Mutating an antibody against a bacterial GIY-YIG domain-containing protein

The starting design was an antibody Fv that sat across several loops and helical stretches of a bacterial GIY-YIG domain-containing protein, with both chains in contact. All structures and binding outcomes here were predicted by computer, and none was measured in an experiment.

Target sequence: MIRLGSLAGYAFSGPRLLAGWAPPAEPGVYAILYKPEPERERYAVVYVGHADDLTAEGLPLRHPRAHCWTQRAGGKWRLHVATLSIPGGTRGHREMVAEELISMYTPHCNAERYDGSWREEWIL

Starting design: VH: QVQLQESGPGLVKPSQTLSLTCSFSGFSLNDDEVAAGWIRQPSGKGLEWLAHIFRTDFKLYNPSLKSRLTISKDTSKNQVSLKITSVTAADTAVYFCAHFNGERAALDYWGQGTLVTVSS VL: DIQMTQSTSSLSASVGDRVTITCRASQSVRKYLNWYQQKPGKAVKLLIYYASKLQSGVPSRFSGSGSGTDYTLTISSLQQEDFATYFCQQMYNDPATFGQGTKLEIK

The predicted pose of the binder on its target:
């Protein structure tokens, strides 16, 4: 379990190795992470997304932004994923959580190559 | 106790496909922090990583060899296999299979290797 | 690709000696650095991961240190069974790459 967000934050399941993770057929918020240093429990947030069905996102590494994650972390072997299930939650609730985390962490791969256009596309 | 054992053809002719099998025990590819992989060592030379396969069937290949490599697994048999197409003398090497530990970012258990010679 | 260089290809030492083996990366690997021991006809053995963490079952005479681009493996009191080739490996960037190896010969 990893807490993302301010103060109390959200209790995400994981982190776990992205390449070995099989997404469940359920909605969720997900964070793509890596450890800048191996001995410390400090994760950098490289991307935040959400889905009505986590199996539809191209996870683990067929995702449209996966090459950005790999370049930022240095390698596919070091990418991790953490997920938040919001039981009874709606798409709007998941979007709100994702937007909060993106605003807080400014993940490189939410904006890289899609500066401003990612947010406009996502609003649609 | 983790054990891995490679088996291969010993001798393969140029232009043919090299097939290798790794049989393992003491671990399972059902763990999302684990992969199985292949490394080779030409005689008197350094080690070269070839491929990894994860429980999700997600596969990583060495980019310089990707077009000729196929890794696969049979989870029910505790086996991982590697095929290399269109072999040449440059593919002569000792081939190792290994267990990748994602928590350590390391190849923490290896087989003893199997020699494959590509010769006319 | 990150190139791993072990500047010494061969070392000779006596039982009981303190031995250091060095490894240099072409760019920082931020302690994503492993050390392996290879003996002819035997399985390769992981010694050190994360630059300095000792693998289970490895004797405490082995230690690793370093950061950034420069890493060392130290054997504090060399034993007869330590005759082998030693490789470093980075796991920071894809593809994972190995040093060329340092062969340790016992006089």
């Amino acid at each position: 379990m990893i807490r993302l967000g301010s103060l109390a934050g959200y209790a995400f399941s994981g982190p776990r190795l992205l390449a070995g993770w099989a997404p469940p057929a359920e909605p969720g918020v997900y964070a793509i992470l890596y450890k800048p240093e191996p001995e410390r429990e400090r994760y950098a947030v490289v991307y935040v997304g959400h889905a009505d069905d986590l199996t539809a996102e191209g996870l683990p590494l067929r995702h449209p932004r996966a090459h950005c994650w790999t370049q930022r972390a240095g390698g596919k072997w070091r990418l991790h994923v953490a997920t938040l299930s919001i039981p009874g939650g709606t798409r709007g609730h998941r979007e709100m959580v994702a937007e909060e985390l993106i605003s807080m962490y400014t993940p490189h791969c939410n904006a890289e190559r899609y500066d401003g256009s990612w947010r406009e596309e996502w609003i649609l | 106790q983790v054990q891995l054992q490679e088996s291969g053809p010993g001798l393969v002719k140029p232009s043919q496909t090299l097939s290798l099998t790794c049989s393992f025990s003491g671990f399972s590819l059902n763990d999302d922090e684990v992969a199985a992989g292949w490394i080779r060592q030409p005689s008197g030379k350094g080690l070269e990583w070839l491929a990894h396969i994860f429980r999700t069937d997600f596969k990583l290949y060495n980019p310089s060899l990707k077009s000729r490599l196929t890794i696969s697994k049979d989870t029910s048999k505790n086996q991982v296999s590697l095929k290399i197409t269109s072999v040449t003398a440059a593919d002569t090497a000792v081939y190792f299979c290994a267990h990748f530990n994602g928590e350590r970012a390391a190849l923490d258990y290896w087989g003893q290797g199997t020699l494959v010679t590509v010769s006319s | 690709d990150i190139q791993m260089t072990q500047s010494t290809s061969s070392l000779s030492a006596s039982v009981g000696d303190r031995v250091t083996i060095t490894c240099r990366a072409s760019q920082s690997v931020r302690k994503y650095l492993n050390w392996y021991q290879q003996k002819p006809g035997k399985a390769v053995k992981l010694l050190i991961y994360y630059a300095s963490k000792l693998q289970s079952g490895v004797p405490s005479r082995f230690s690793g240190s370093g950061s950034g681009t420069d890493y060392t493996l130290t054997i504090s009191s060399l034993q007869q069974e330590d005759f082998a080739t030693y490789f470093c490996q980075q796991m920071y960037n894809d593809p994972a790459t190995f040093g060329q190896g340092t062969k340790l010969e016992i006089k």

Residues are numbered sequentially along each chain, not by an antibody convention. The heavy-chain CDR-H1 and CDR-H2 loops covered the target from L17 to A22, mixing side-chain packing with hydrogen bonds to its backbone. The light-chain CDR-L1 and CDR-L2 loops met the target loop from K35 to E39, while CDR-L3 ran along target G74 to R78. Target W77 lay between the chains, surrounded by heavy-chain W49, H52, L60 and F100 and light-chain M91. Each new design was made from, and compared with, the best one so far, called the baseline.

The first design carried heavy-chain F54L in CDR-H2, where the phenylalanine had rested against target L17, A19 and G20. It was predicted to bind far worse and was dropped. The leucine could not be placed reliably, so its contacts were unknown. Since leucine is also hydrophobic, the loss suggested that this patch needed the size or flat face of the ring.

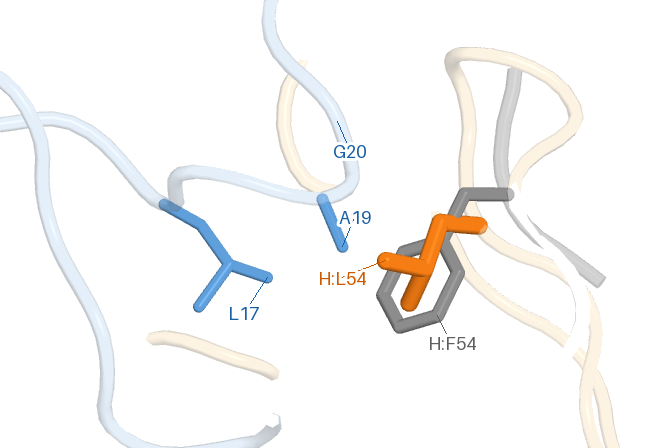
Heavy-chain F54L is overlaid on the earlier pose, with the old side chain in gray, the new one in orange and target L17, A19 and G20 in blue. Each close-up shows one of several predicted models, with close polar atoms joined by dashes; the text goes by what most predictions agree on, which may be fewer bonds.

The next design paired heavy-chain A36V in CDR-H1 with light-chain M91L in CDR-L3. The alanine had made no lasting contact with the target, and the methionine had touched target W77. Predicted binding was about the same, and neither mutation was kept. The valine also stayed off the target, while the leucine met W77, apparently an even exchange between nonpolar side chains of similar size.

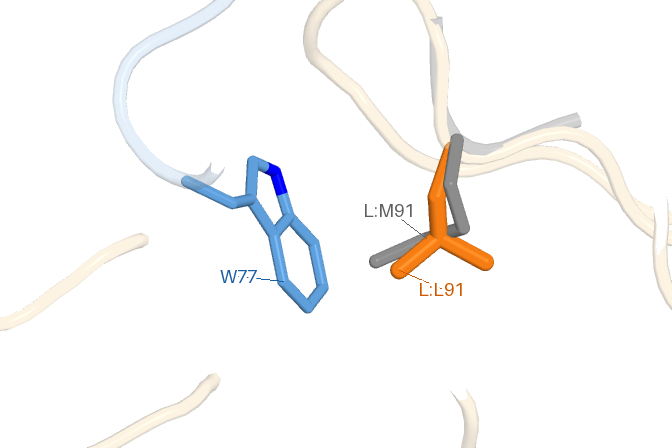
Light-chain M91L is shown beside target W77.

Heavy-chain F54E put an acidic side chain in place of the ring that lay on target L17, A19 and G20. This design was predicted to bind far worse, leaving the baseline unchanged, and it gave no trustworthy pose. Burying a charge against nonpolar groups is usually costly, but leucine had also fared badly, so loss of the ring was the simplest explanation for both.

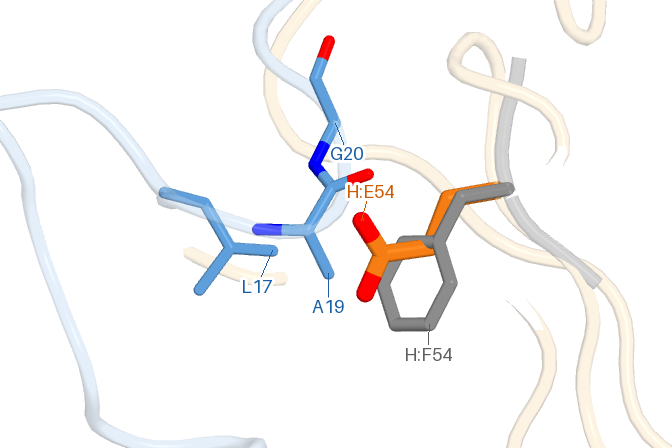
Heavy-chain F54E is overlaid on the earlier pose near target L17, A19 and G20.

One position along, heavy-chain R55Q replaced an arginine that had hydrogen-bonded to the backbone of target G20. The result was predicted to bind far worse, so the arginine stayed. The modelled placement was too uncertain to assign new contacts. Glutamine can donate hydrogen bonds too, but it may have lacked the necessary reach or positive charge.

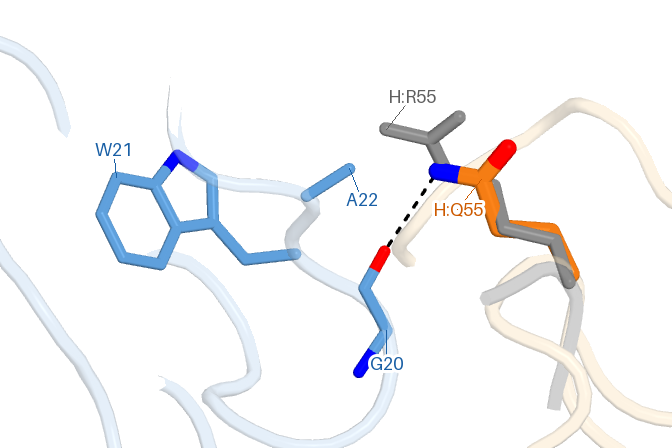
Heavy-chain R55Q is shown with target G20, W21 and A22.

Heavy-chain D32E and A36V, both in CDR-H1, were then made together. The aspartate had touched target G20, while the alanine had no stable partner on the target. The design was predicted to bind better and became the baseline, carrying both mutations forward. Heavy-chain E32 still touched G20 and added a salt bridge to target R16, although heavy-chain F54 lost its own contact with G20. The valine remained out of contact. Glutamate's extra methylene plausibly brought the charge within reach of R16, but D32E was not tested alone, so the gain belonged to the pair.

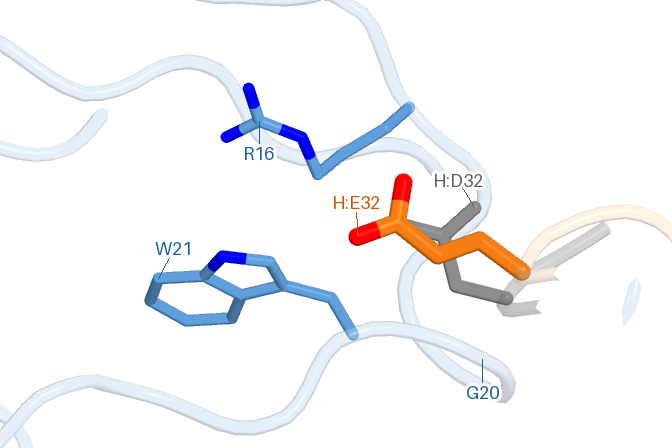
Heavy-chain D32E is shown with target R16, G20 and W21.

Another design combined heavy-chain L107F in CDR-H3 with light-chain Y32W in CDR-L1. The leucine had not consistently reached the target. The tyrosine had lain against target E37, P38 and R78 and hydrogen-bonded to the backbone of target K35. Together the mutations gave far worse predicted binding, and the design was set aside. The phenylalanine did not engage the target, and the tryptophan preserved the tyrosine's packing without its hydrogen bond. Light-chain Y92 also picked up target G74. This result alone could not show which mutation did the harm.

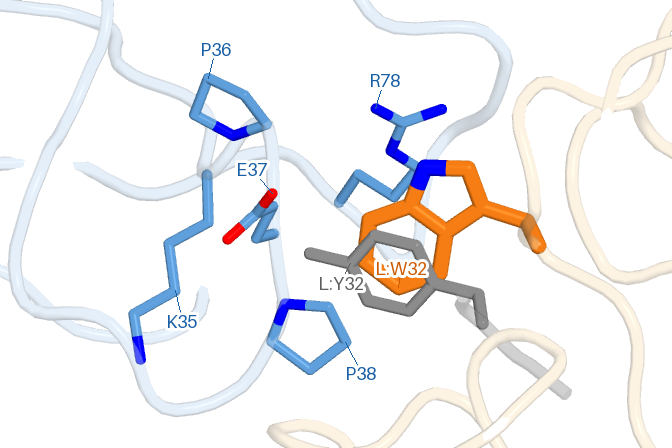
Light-chain Y32W is shown with target K35, P36, E37, P38 and R78.

Light-chain M91L was next made by itself, replacing the methionine beside target W77. It left predicted binding essentially unchanged and was not adopted. Leucine again touched W77, suggesting that the contact depended on nonpolar bulk more than on methionine's sulfur.

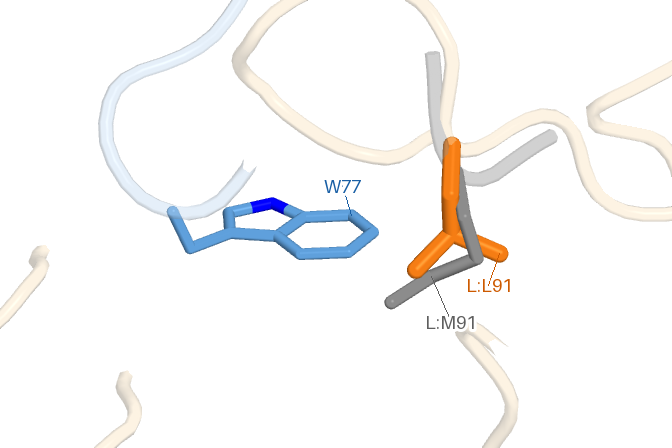
Light-chain M91L is shown next to target W77.

Light-chain Y32W was also made alone, at the tyrosine that had contacted target E37, P38, R78 and the K35 backbone. This design was predicted to bind better, and it became the baseline. The tryptophan packed against target K35, E37, P38, W77 and R78 and formed a hydrogen bond to the backbone of target P36. Its larger ring probably covered more of this surface while still offering a hydrogen-bond donor. The earlier loss therefore pointed to heavy-chain L107F, alone or in combination with the tryptophan, perhaps through crowding within the antibody.

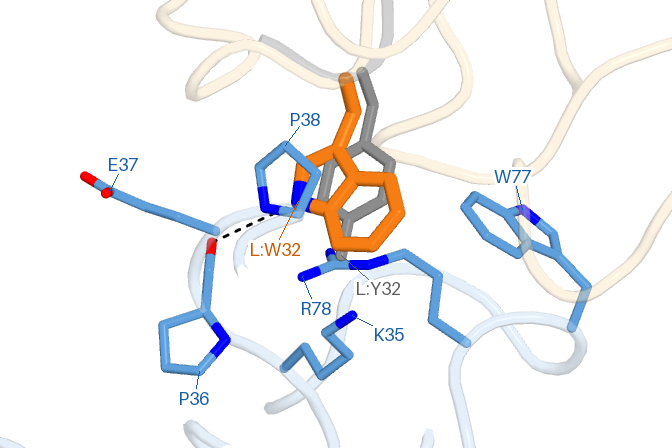
Light-chain Y32W is shown with target K35 through P38, W77 and R78.

Heavy-chain V34A trimmed a CDR-H1 residue that had no persistent contact with the target. The design was predicted to bind worse, and valine was retained. Alanine made no contact either, but elsewhere heavy-chain E32 lost target G20, light-chain W32 lost target W77, and the light-chain Y92 backbone lost its hydrogen bond to target R78. The valine may have supported the binding loops from within, which would explain effects so far from the mutation.

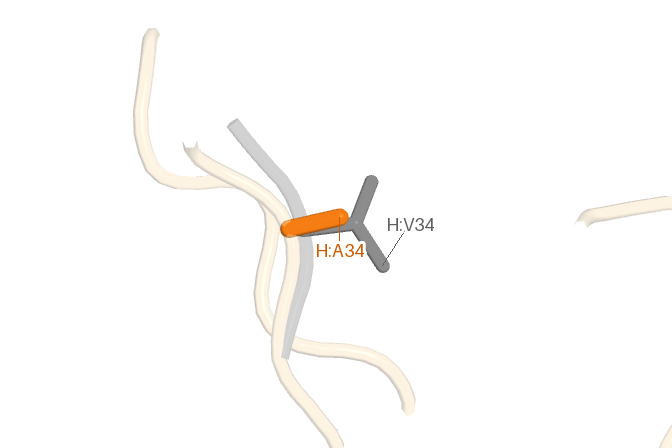
Heavy-chain V34A is shown with the old binder overlaid on the new pose and no target residue near enough to draw.

Light-chain M91L was then made on the baseline containing light-chain W32, where the methionine still touched target W77. Once more the prediction hardly moved, and methionine stayed. Leucine maintained the W77 contact, and a salt bridge appeared between light-chain R30 and target E37. That bridge brought no evident benefit, a reminder that an added contact need not improve a design.

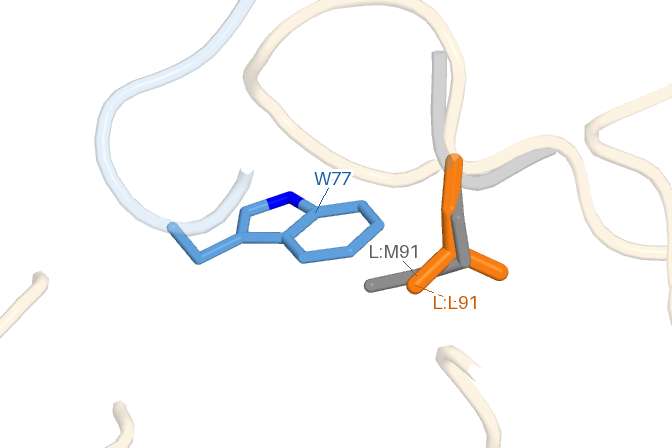
Light-chain M91L is shown with target W77.

Heavy-chain E32Q removed the charge from the glutamate that had paired with target R16 and touched target G20. This variant was predicted to bind worse and was discarded. Glutamine touched both residues but could not form the salt bridge, and heavy-chain A105 and light-chain W32 both lost contact with target W77. Because glutamine and glutamate are nearly the same size, the comparison supported a role for the charge in the earlier gain.

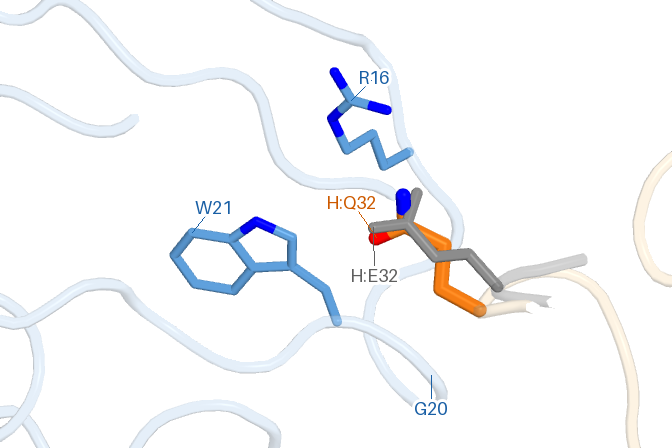
Heavy-chain E32Q is shown with target R16, G20 and W21.

Heavy-chain E33W in CDR-H1 came together with heavy-chain F100W in CDR-H3. The glutamate had hydrogen-bonded to the backbone of target L17, and the phenylalanine had leaned on target W77. Predicted binding was far worse, so neither was kept. Heavy-chain W33 touched target R16, L17 and H80 but lacked the hydrogen bond, while heavy-chain W100 touched L17 and W77. Around target W77, heavy-chain W49 and H52 gained contact as heavy-chain A105 and light-chain W32 lost it. Light-chain W32 also lost its bond to target P36, and light-chain Y92 gained target G74. The added bulk may have disturbed well-placed hydrogen bonds, though the effects of the two mutations could not be separated.

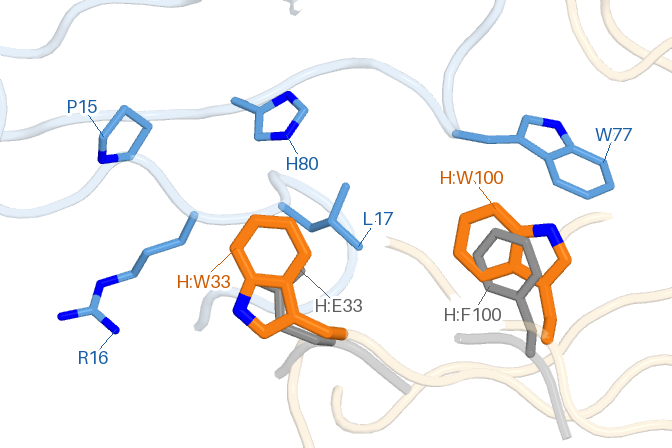
Heavy-chain E33W and F100W are shown with target P15, R16, L17, W77 and H80.

In CDR-H2, heavy-chain L60F enlarged a leucine that had sat against target K76 and W77. The design was predicted to bind about as well as the baseline and did not replace it. Phenylalanine kept K76 but exchanged W77 for target A19 and L61. Heavy-chain W49 and H52 came into contact with W77, heavy-chain A105 and light-chain W32 left it, and light-chain S52 gained a hydrogen bond to target E39. The gains and losses appeared to cancel.

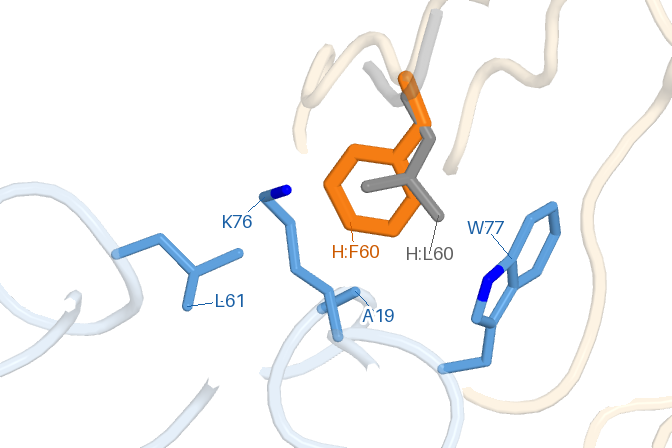
Heavy-chain L60F is shown with target A19, L61, K76 and W77.

Heavy-chain A105M lengthened a CDR-H3 alanine that had touched target W77. Predicted to bind better, this design became the baseline. Methionine reached both W77 and target R78. Heavy-chain W49 and H52 regained W77 while light-chain W32 lost it, and light-chain R30 formed a salt bridge with target E37. Those surrounding shifts had also appeared in designs that did not improve, so the likelier cause was the flexible methionine filling space along the tryptophan and arginine.

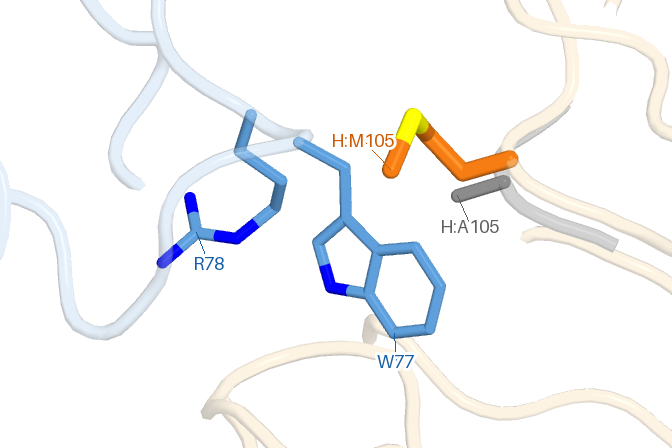
Heavy-chain A105M is shown with target W77 and R78.

That design was the best overall. It carried heavy-chain D32E, A36V and A105M and light-chain Y32W, had a confidently modelled interface, and was predicted to bind far better than the starting design.

Final design: VH: QVQLQESGPGLVKPSQTLSLTCSFSGFSLNDEEVAVGWIRQPSGKGLEWLAHIFRTDFKLYNPSLKSRLTISKDTSKNQVSLKITSVTAADTAVYFCAHFNGERMALDYWGQGTLVTVSS VL: DIQMTQSTSSLSASVGDRVTITCRASQSVRKWLNWYQQKPGKAVKLLIYYASKLQSGVPSRFSGSGSGTDYTLTISSLQQEDFATYFCQQMYNDPATFGQGTKLEIK

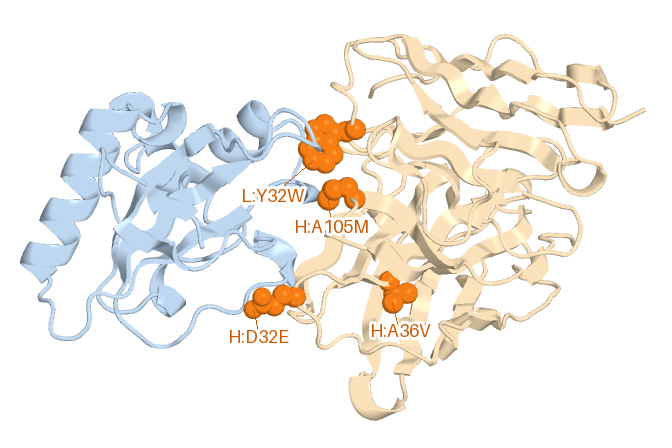
The whole final complex is shown with the target in pale blue, the binder in pale orange and the side chains that differ from the start as orange spheres.

Along target R16 to A22, the predictions favored an aromatic ring at heavy-chain 54, arginine at heavy-chain 55, and an acidic side chain at heavy-chain 32 long enough to reach R16. Around target W77 and R78 they favored nonpolar packing, with methionine at heavy-chain 105 and either methionine or leucine at light-chain 91. Nearby, heavy-chain 60 accepted leucine or phenylalanine. Against target K35 to P38 they preferred tryptophan at light-chain 32, a broad ring that could also bond to the backbone. Heavy-chain T56 and light-chain D94 made polar contacts in both the starting and final designs, but their importance went untested.

The predictions argued against leucine or glutamate at heavy-chain 54, swapping the charged residues at heavy-chain 32 or 55 for glutamine, and shrinking heavy-chain V34, even though it lay outside the interface. They also disfavored phenylalanine at heavy-chain 107 alongside light-chain W32, and paired tryptophans at heavy-chain 33 and 100. Larger side chains were favored where they extended an existing contact and preserved hydrogen bonding to the target's backbone.